The target is a DUF3775 domain-containing protein from Sulfitobacter.

Target sequence: MLDISNRKVRQIIEYGHEIERAENELRGFMETLNEEECYSLIAIMWIGRESFAPEEVQEALATARSEAMTPTADYLIGTPHFPDHLEAGLELLGMAEEEAD

Starting binder sequence: SEEEERRYYEELKEFGEIQDILDEIMKILRRMLKEVREEGGPDAEKAIEILEEMIKIVRDAQFAVDRIMAEIEQKLRQM

The two are predicted to dock like this:
């Protein structure tokens, strides 16, 4: 089960599309995330990049926990096309629709 | 220095190109895997095994490039 809300992931995607201007905002926002939210974020990105299949989400989470030696923001921002990967990950995991209420 | 900073940006560009290629390879492999699973046939089990092995190899390469690029980004922030 993922521990990060669709709304937070979408905020990160929005910053990512404007990264040249919004990097500091993105880094500040990511500092508000707890460890499990960070691992969930990375897993979503990996699934969107197809490094893991959506049914492998628990393996992706376990890998994120074991490989998290760099600050999450540095890793995410250093990954090419990370906003697109996050968007695709949300879609593949059935998280693309914000809770419509 | 400015020269070191410029070299790091050049490396990021080159590794980013490698990552784009790895991403495309992964998409092809997963599309092939989906097709083999849907079509089936006498050789499907072997093809699935090979494709899953190739996916793991490409995933490991993606992670290696991820680490290199993240390290370069971290160094650039500290300069």

All structures and binding outcomes here are computed predictions, not measurements.

## Mutant 1

Changing the binder's aspartate 20 to isoleucine and aspartate 23 to glutamate, both in helix 1, makes predicted affinity much higher. Ile20 trades a hydrogen bond to the target's His81 for nonpolar contact with Pro80 and His81. The longer Glu23 leaves the target's Arg49 and hydrogen-bonds to His81 and His85, so its extra reach may help. This mutant becomes the running best.

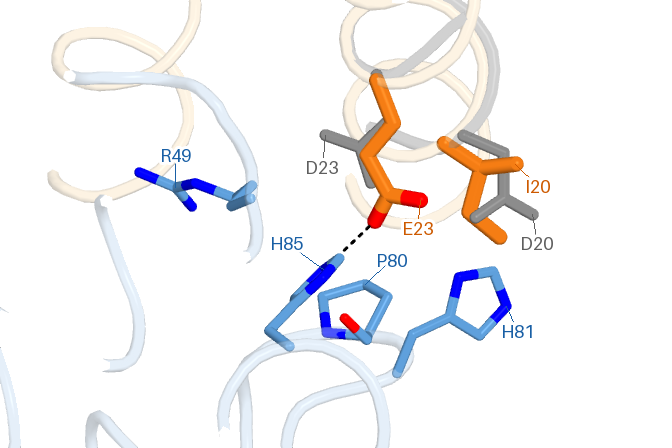
Aspartate 20 to isoleucine and aspartate 23 to glutamate near the target's Arg49, Pro80, His81 and His85, with old side chains gray, new ones orange and target residues blue. Each close-up shows one of several predicted models, with close polar atoms joined by dashes; the text follows the consensus of the predictions, so the two can differ.

## Mutant 2

With methionine 26 changed to lysine and phenylalanine 63 to isoleucine, the binder is predicted to bind far worse. Met26 lies against the target's Glu50, and Phe63, in helix 2, against Trp46 and Phe52. The mutant cannot be placed reliably on the target, perhaps because isoleucine covers that aromatic patch poorly.

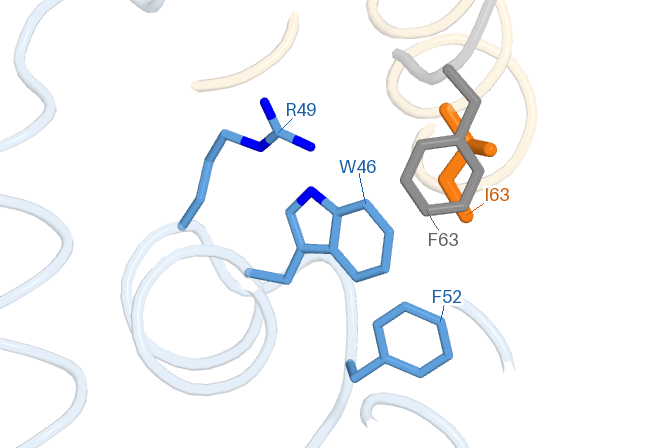
Phenylalanine 63 to isoleucine, beside the target's Trp46, Arg49 and Phe52.

## Mutant 3

Methionine 26 to phenylalanine, glutamine 62 to asparagine and phenylalanine 63 to methionine give much lower predicted affinity. Again no dependable binding arrangement emerges. Methionine lacks the flat ring of Phe63, and asparagine may be too short to keep Gln62's hydrogen bond to the target's Ser51.

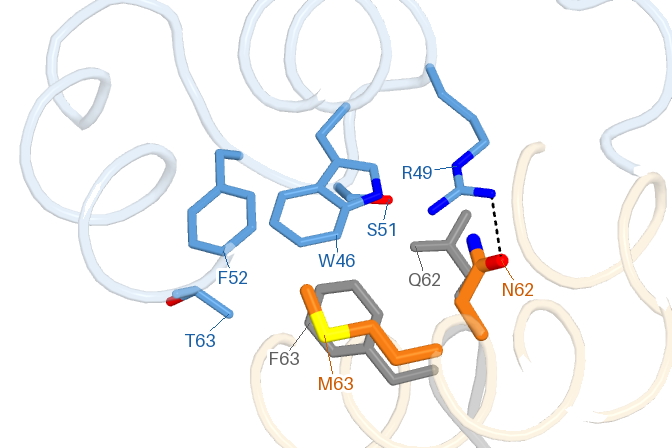
Glutamine 62 to asparagine and phenylalanine 63 to methionine, near the target's Trp46, Ser51 and Phe52.

## Mutant 4

Isoleucine 20 becomes glutamine and glutamate 23 becomes alanine, and predicted affinity is far lower. Gln20 hydrogen-bonds to the target's His81 but gives up Pro80, as does the binder's Gln19. Ala23 only grazes the target's Arg49 and cannot hydrogen-bond to either histidine, which probably loosens this part of helix 1.

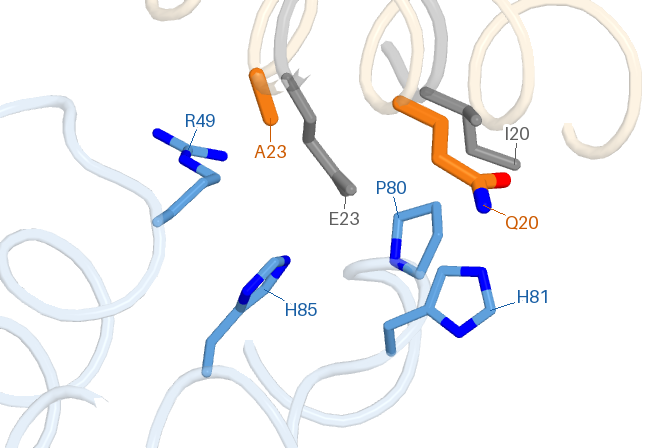
Isoleucine 20 to glutamine and glutamate 23 to alanine, near the target's Pro80, His81 and His85.

## Mutant 5

This mutant changes arginine 30 to histidine, phenylalanine 63 to lysine and glutamate 73 to tyrosine. It is predicted to bind much worse. Arg30 hydrogen-bonds to the target's loop backbone at Glu50 and Ser51, whereas histidine reaches only Glu50. Lys63 abandons the target's Trp46 and Phe52. Tyr73 gains contact with the target's Asp74, but the binder's Arg77 loses its salt bridge there.

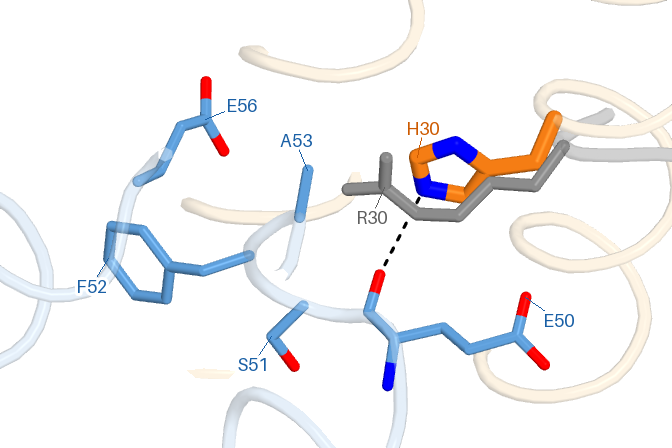
Arginine 30 to histidine, beside the target's Glu50, Ser51 and Ala53.

## Mutant 6

Predicted affinity is much lower with arginine 30 changed to asparagine and glutamine 62 to lysine. Both original residues hydrogen-bond to the target's Ser51, one from each helix. Disturbing them together may release that loop, though the modelled complex is too uncertain to show new contacts.

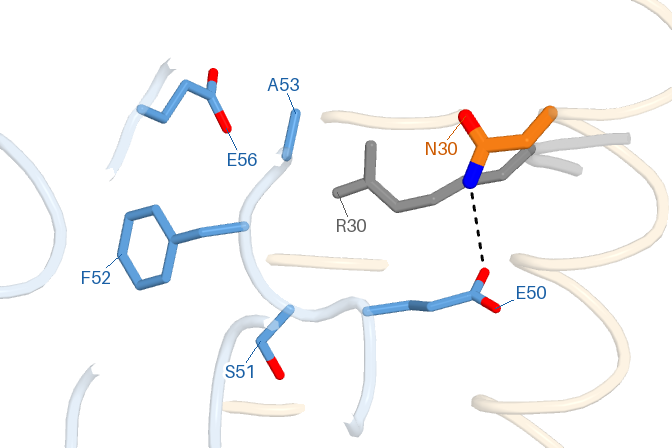
Arginine 30 to asparagine, near the target's Glu50, Ser51 and Ala53.

## Mutant 7

Changing arginine 30 to lysine and arginine 77 to histidine yields a binder predicted to bind far worse. Lys30 keeps the charge and the bond to the target's Glu50 backbone but misses Ser51, suggesting that arginine's broad, forked tip matters. His77 rests against the target's Arg27 in place of the salt bridge to Asp74.

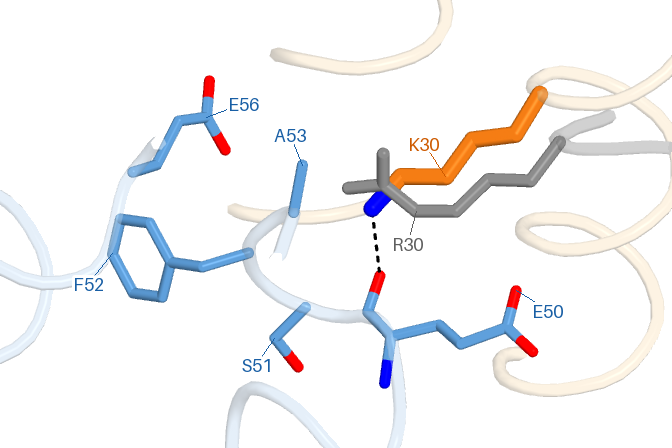
Arginine 30 to lysine, beside the target's Glu50, Ser51 and Ala53.

## Mutant 8

With arginine 59 changed to glutamate and arginine 77 to tyrosine, predicted affinity is far lower. Arg59 hydrogen-bonds to the target's Ser51 backbone, leans on Phe52 and pairs with Glu56, while Arg77 pairs with Asp74. No reliable placement is found for the mutant; glutamate at 59 would plausibly be repelled by this acidic loop.

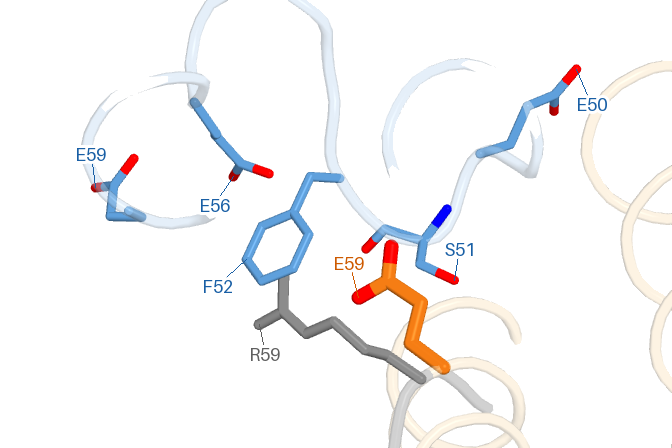
Arginine 59 to glutamate, near the target's Ser51, Phe52, Glu56 and Glu59.

## Mutant 9

Isoleucine 20 to leucine and glutamine 62 to asparagine make a mutant that is predicted to bind much worse. Leu20 still touches the target's Pro80 and His81, but the shorter Asn62 loses the hydrogen bond to Ser51. The binder's Gln19 and Glu23 also let go of Pro80 and His81, respectively. Even conservative changes can apparently unsettle their neighbors.

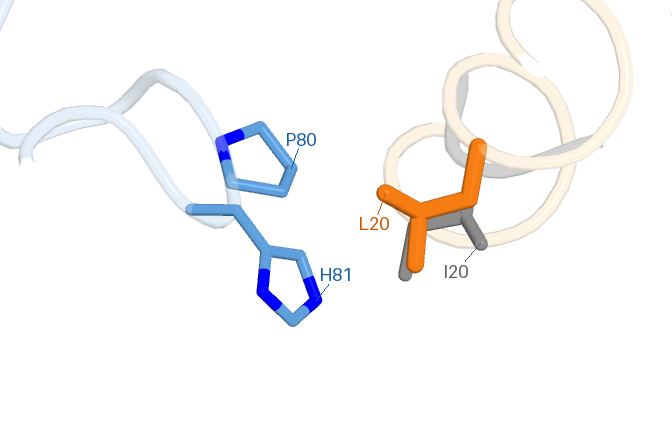
Isoleucine 20 to leucine, beside the target's Pro80 and His81.

## Mutant 10

Glutamate 23 to aspartate, glutamine 74 to tyrosine and glutamine 78 to asparagine give lower predicted affinity. Asp23 touches the target's Arg49 and keeps the hydrogen bond to His85, but loses the one to His81. Binder positions 74 and 78 make no lasting target contact before or after, so the shortened acid is the likeliest cause.

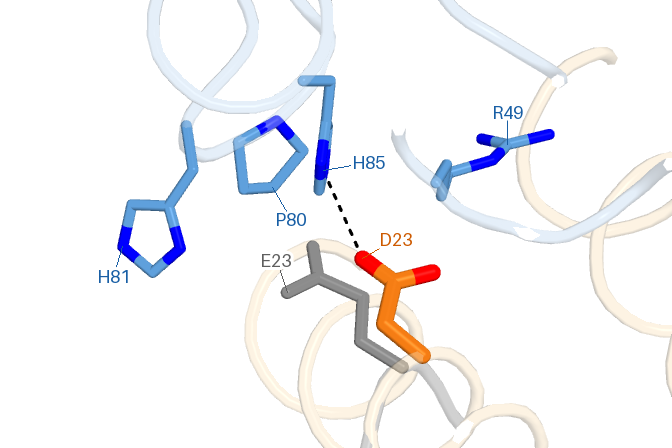
Glutamate 23 to aspartate, near the target's Arg49, His81 and His85.

## Mutant 11

When glutamate 52 becomes arginine and isoleucine 68 becomes alanine, the binder is predicted to bind worse. Neither helix 2 position steadily touches the target in either form. The binder's Arg59 switches its salt bridge from the target's Glu56 to Glu59, but the contacts offer no clear explanation.

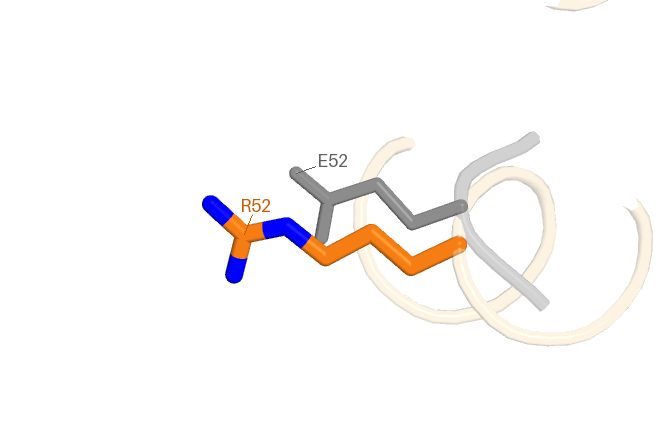
Glutamate 52 to arginine, with no target residue close enough to draw.

## Mutant 12

Predicted affinity is far lower after changing arginine 59 to leucine and arginine 77 to serine. Leu59 still lies against the target's Ser51 and Phe52 but can form neither the backbone hydrogen bond nor the salt bridge to Glu56. Ser77 scarcely reaches the target's Asp74. Nonpolar contact alone seems a poor substitute at 59.

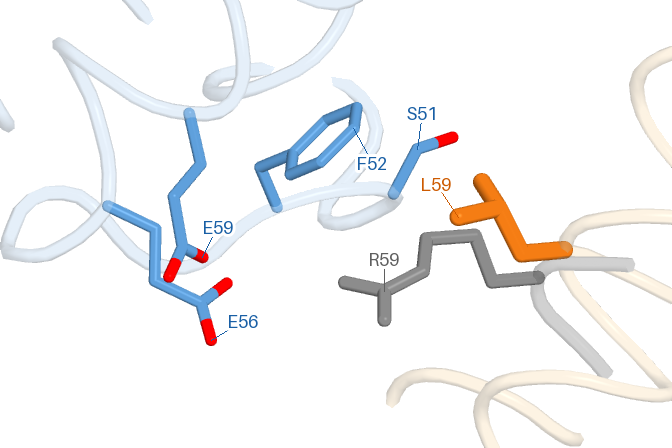
Arginine 59 to leucine, beside the target's Ser51, Phe52 and Glu56.

## Mutant 13

Arginine 30 changes to tryptophan and arginine 77 to asparagine, and the mutant is predicted to bind much worse. Trp30 meets the target's Phe52 and Ala53 and bonds to the Glu50 backbone, but its lone ring NH leaves Ser51 unserved. Asn77 gives up the salt bridge to the target's Asp74 and makes only faint contacts.

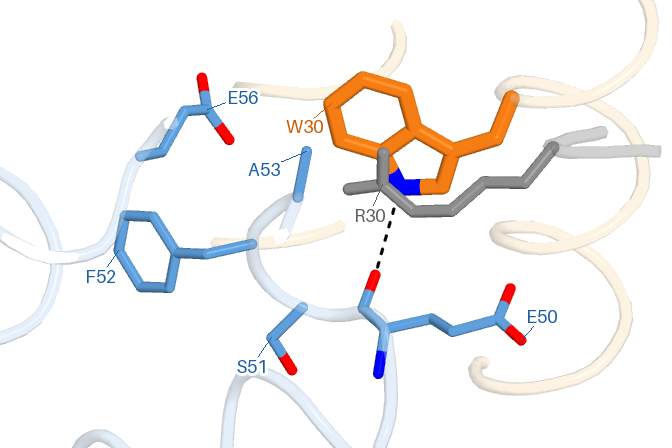
Arginine 30 to tryptophan, near the target's Glu50, Ser51, Phe52 and Ala53.

## Mutant 14

Pairing glutamate 23 to aspartate with arginine 30 to tryptophan gives much lower predicted affinity. Asp23 sits against the target's Arg49 and bonds to neither histidine. Trp30 again misses the target's Ser51 backbone. Position 77 is intact here, which strengthens the suspicion that replacing Arg30 is costly.

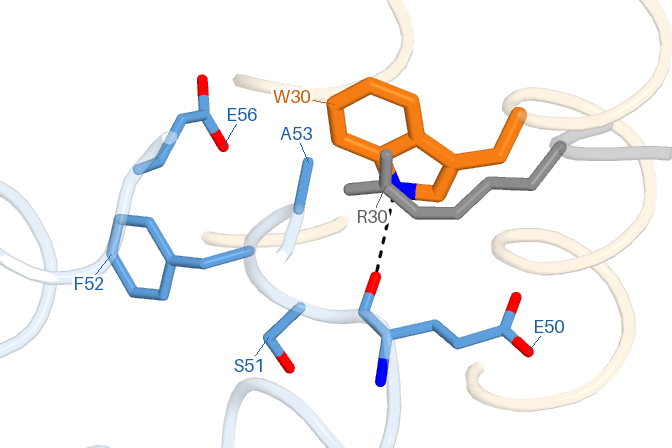
Arginine 30 to tryptophan, beside the target's Glu50, Ser51 and Ala53.

## Mutant 15

With isoleucine 20 and arginine 59 each changed to asparagine, and phenylalanine 63 to threonine, the binder is predicted to bind far worse. Its position on the target becomes uncertain. Small polar side chains probably cannot replace the contacts with the target's Pro80, Trp46 and Phe52, or the salt bridge to Glu56.

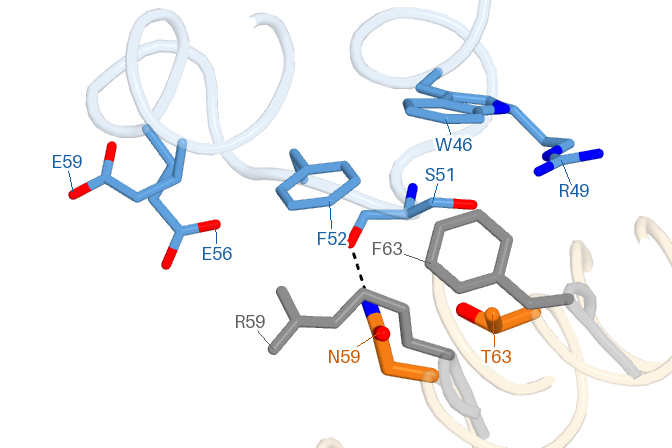
Arginine 59 to asparagine and phenylalanine 63 to threonine, near the target's Trp46, Phe52 and Glu56.

## Mutant 16

Changing glutamate 4 to leucine and lysine 27 to serine makes predicted affinity higher. Position 4 has no stable contact with the target in either form, and Ser27, like the lysine, only brushes the target's Glu50. The contacts do not account for the gain. Both helix 1 changes join the running best.

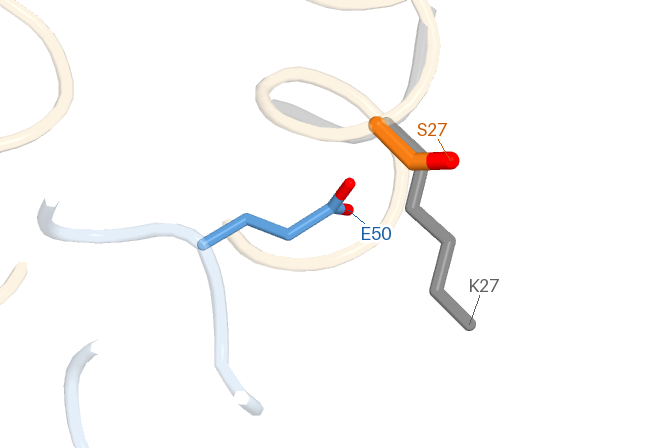
Lysine 27 to serine, near the target's Glu50.

## Mutant 17

Isoleucine 20 to aspartate, glutamate 73 to valine and arginine 77 to histidine produce a mutant predicted to bind better. Asp20 restores the starting hydrogen bond to the target's His81, which the binder's Glu23 releases. Glu73 hardly touched the target, whereas Val73 nestles against Asp74 and Ile77, and the binder's Met69 now meets the target's Gly78 and Pro80. Removing an acid beside Asp74 and adding nonpolar contact may both help.

His77 again exchanges the salt bridge for contact with the target's Arg27. That this is tolerated here points to Lys30 as the likelier problem in mutant 7. All three changes enter the running best.

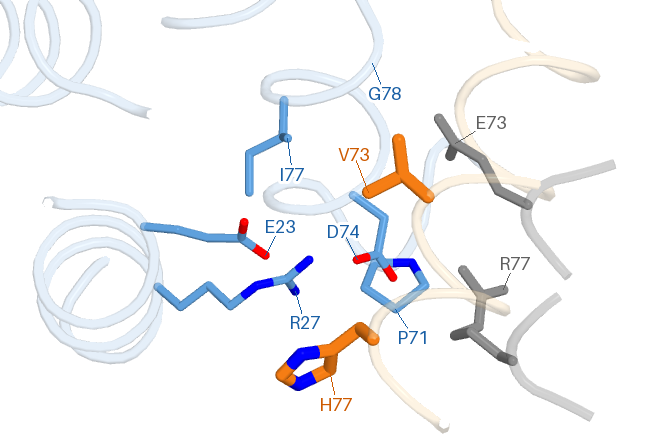
Glutamate 73 to valine and arginine 77 to histidine, near the target's Arg27, Asp74, Ile77 and Gly78.

## Mutant 18

Predicted affinity is lower with glutamine 19 changed to asparagine and aspartate 66 to glutamate. Asn19 still touches the target's Pro80, and Glu66 keeps the salt bridge to Arg49 and the hydrogen bond to Tyr75. However, the binder's Phe63 loses the target's Phe52, and Arg59 loses Glu56. The longer acid may keep its partners only by displacing helix 2.

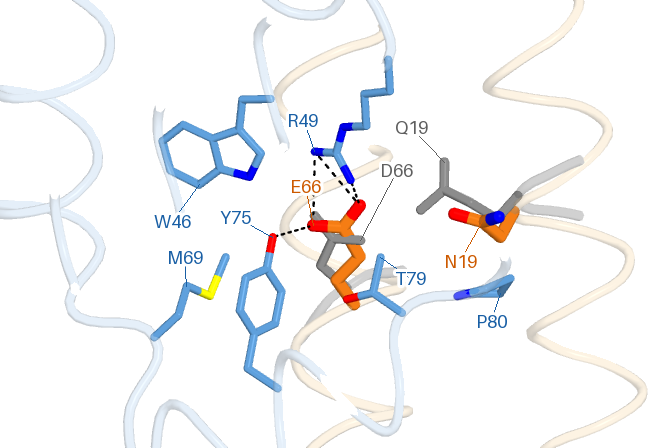
Glutamine 19 to asparagine and aspartate 66 to glutamate, near the target's Arg49, Tyr75 and Pro80.

## Mutant 19

Glutamine 19 becomes aspartate, methionine 26 leucine and arginine 30 asparagine, and the binder is predicted to bind much worse. Asp19 keeps the target's Pro80, and Leu26 touches both Glu50 and Ser51. Asn30 retains only the bond to the Glu50 backbone, losing Ser51, Phe52 and Ala53, so a weaker hold on this loop is a likely cause.

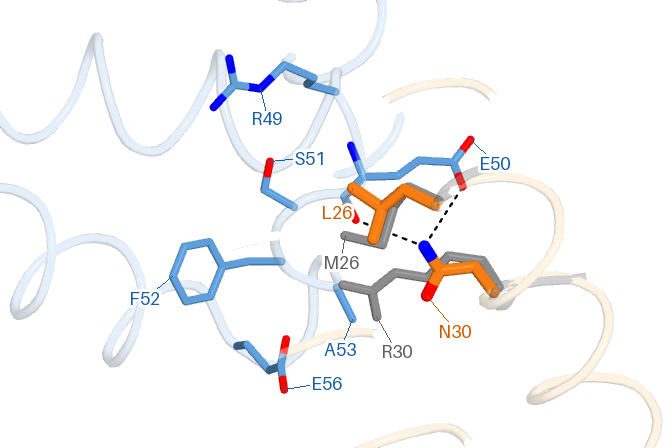
Methionine 26 to leucine and arginine 30 to asparagine, beside the target's Glu50, Ser51, Phe52 and Ala53.

## What the target wants

Mutant 17 is the best overall. It differs from the start by Leu4, Glu23, Ser27, Val73 and His77, and is predicted to bind far better, with a confidently modelled interface.

Final binder sequence: SEELERRYYEELKEFGEIQDILEEIMSILRRMLKEVREEGGPDAEKAIEILEEMIKIVRDAQFAVDRIMAEIVQKLHQM

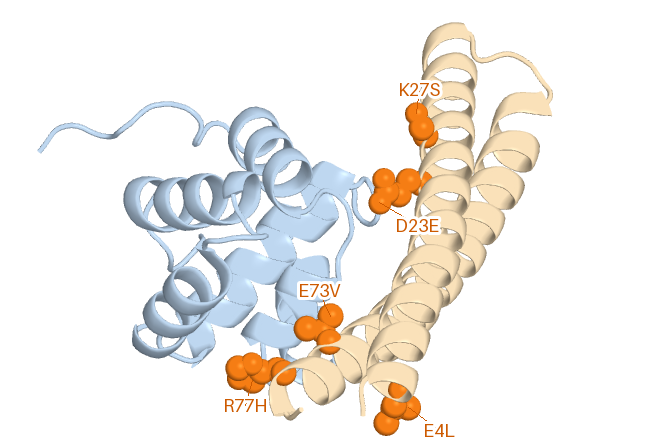
The final complex, with the target pale blue, the binder pale orange and side chains that differ from the start as orange spheres.

Every mutant combines changes, so preferences at single positions are inferences. The predictions favor holding the target's Glu50 to Glu56 loop with arginines at binder positions 30 and 59, glutamine at 62 and methionine at 26. They also favor phenylalanine at 63 against the target's Trp46 and Phe52, and a short acid at 66 for Arg49 and Tyr75. The binder's Arg67, never varied, pairs with the target's Glu67.

Around the target's Pro80, His81 and His85, the predictions favor glutamine at binder position 19, glutamate at 23, and either aspartate or isoleucine at 20. Near the target's Asp74, Ile77 and Arg27, they favor a compact nonpolar valine at 73 together with histidine at 77, where a salt bridge appears dispensable.

The changes to avoid, by these predictions, are replacing Arg30 or Arg59, removing the ring at 63, shortening the side chains at 23 or 62, and probably lengthening the acid at 66.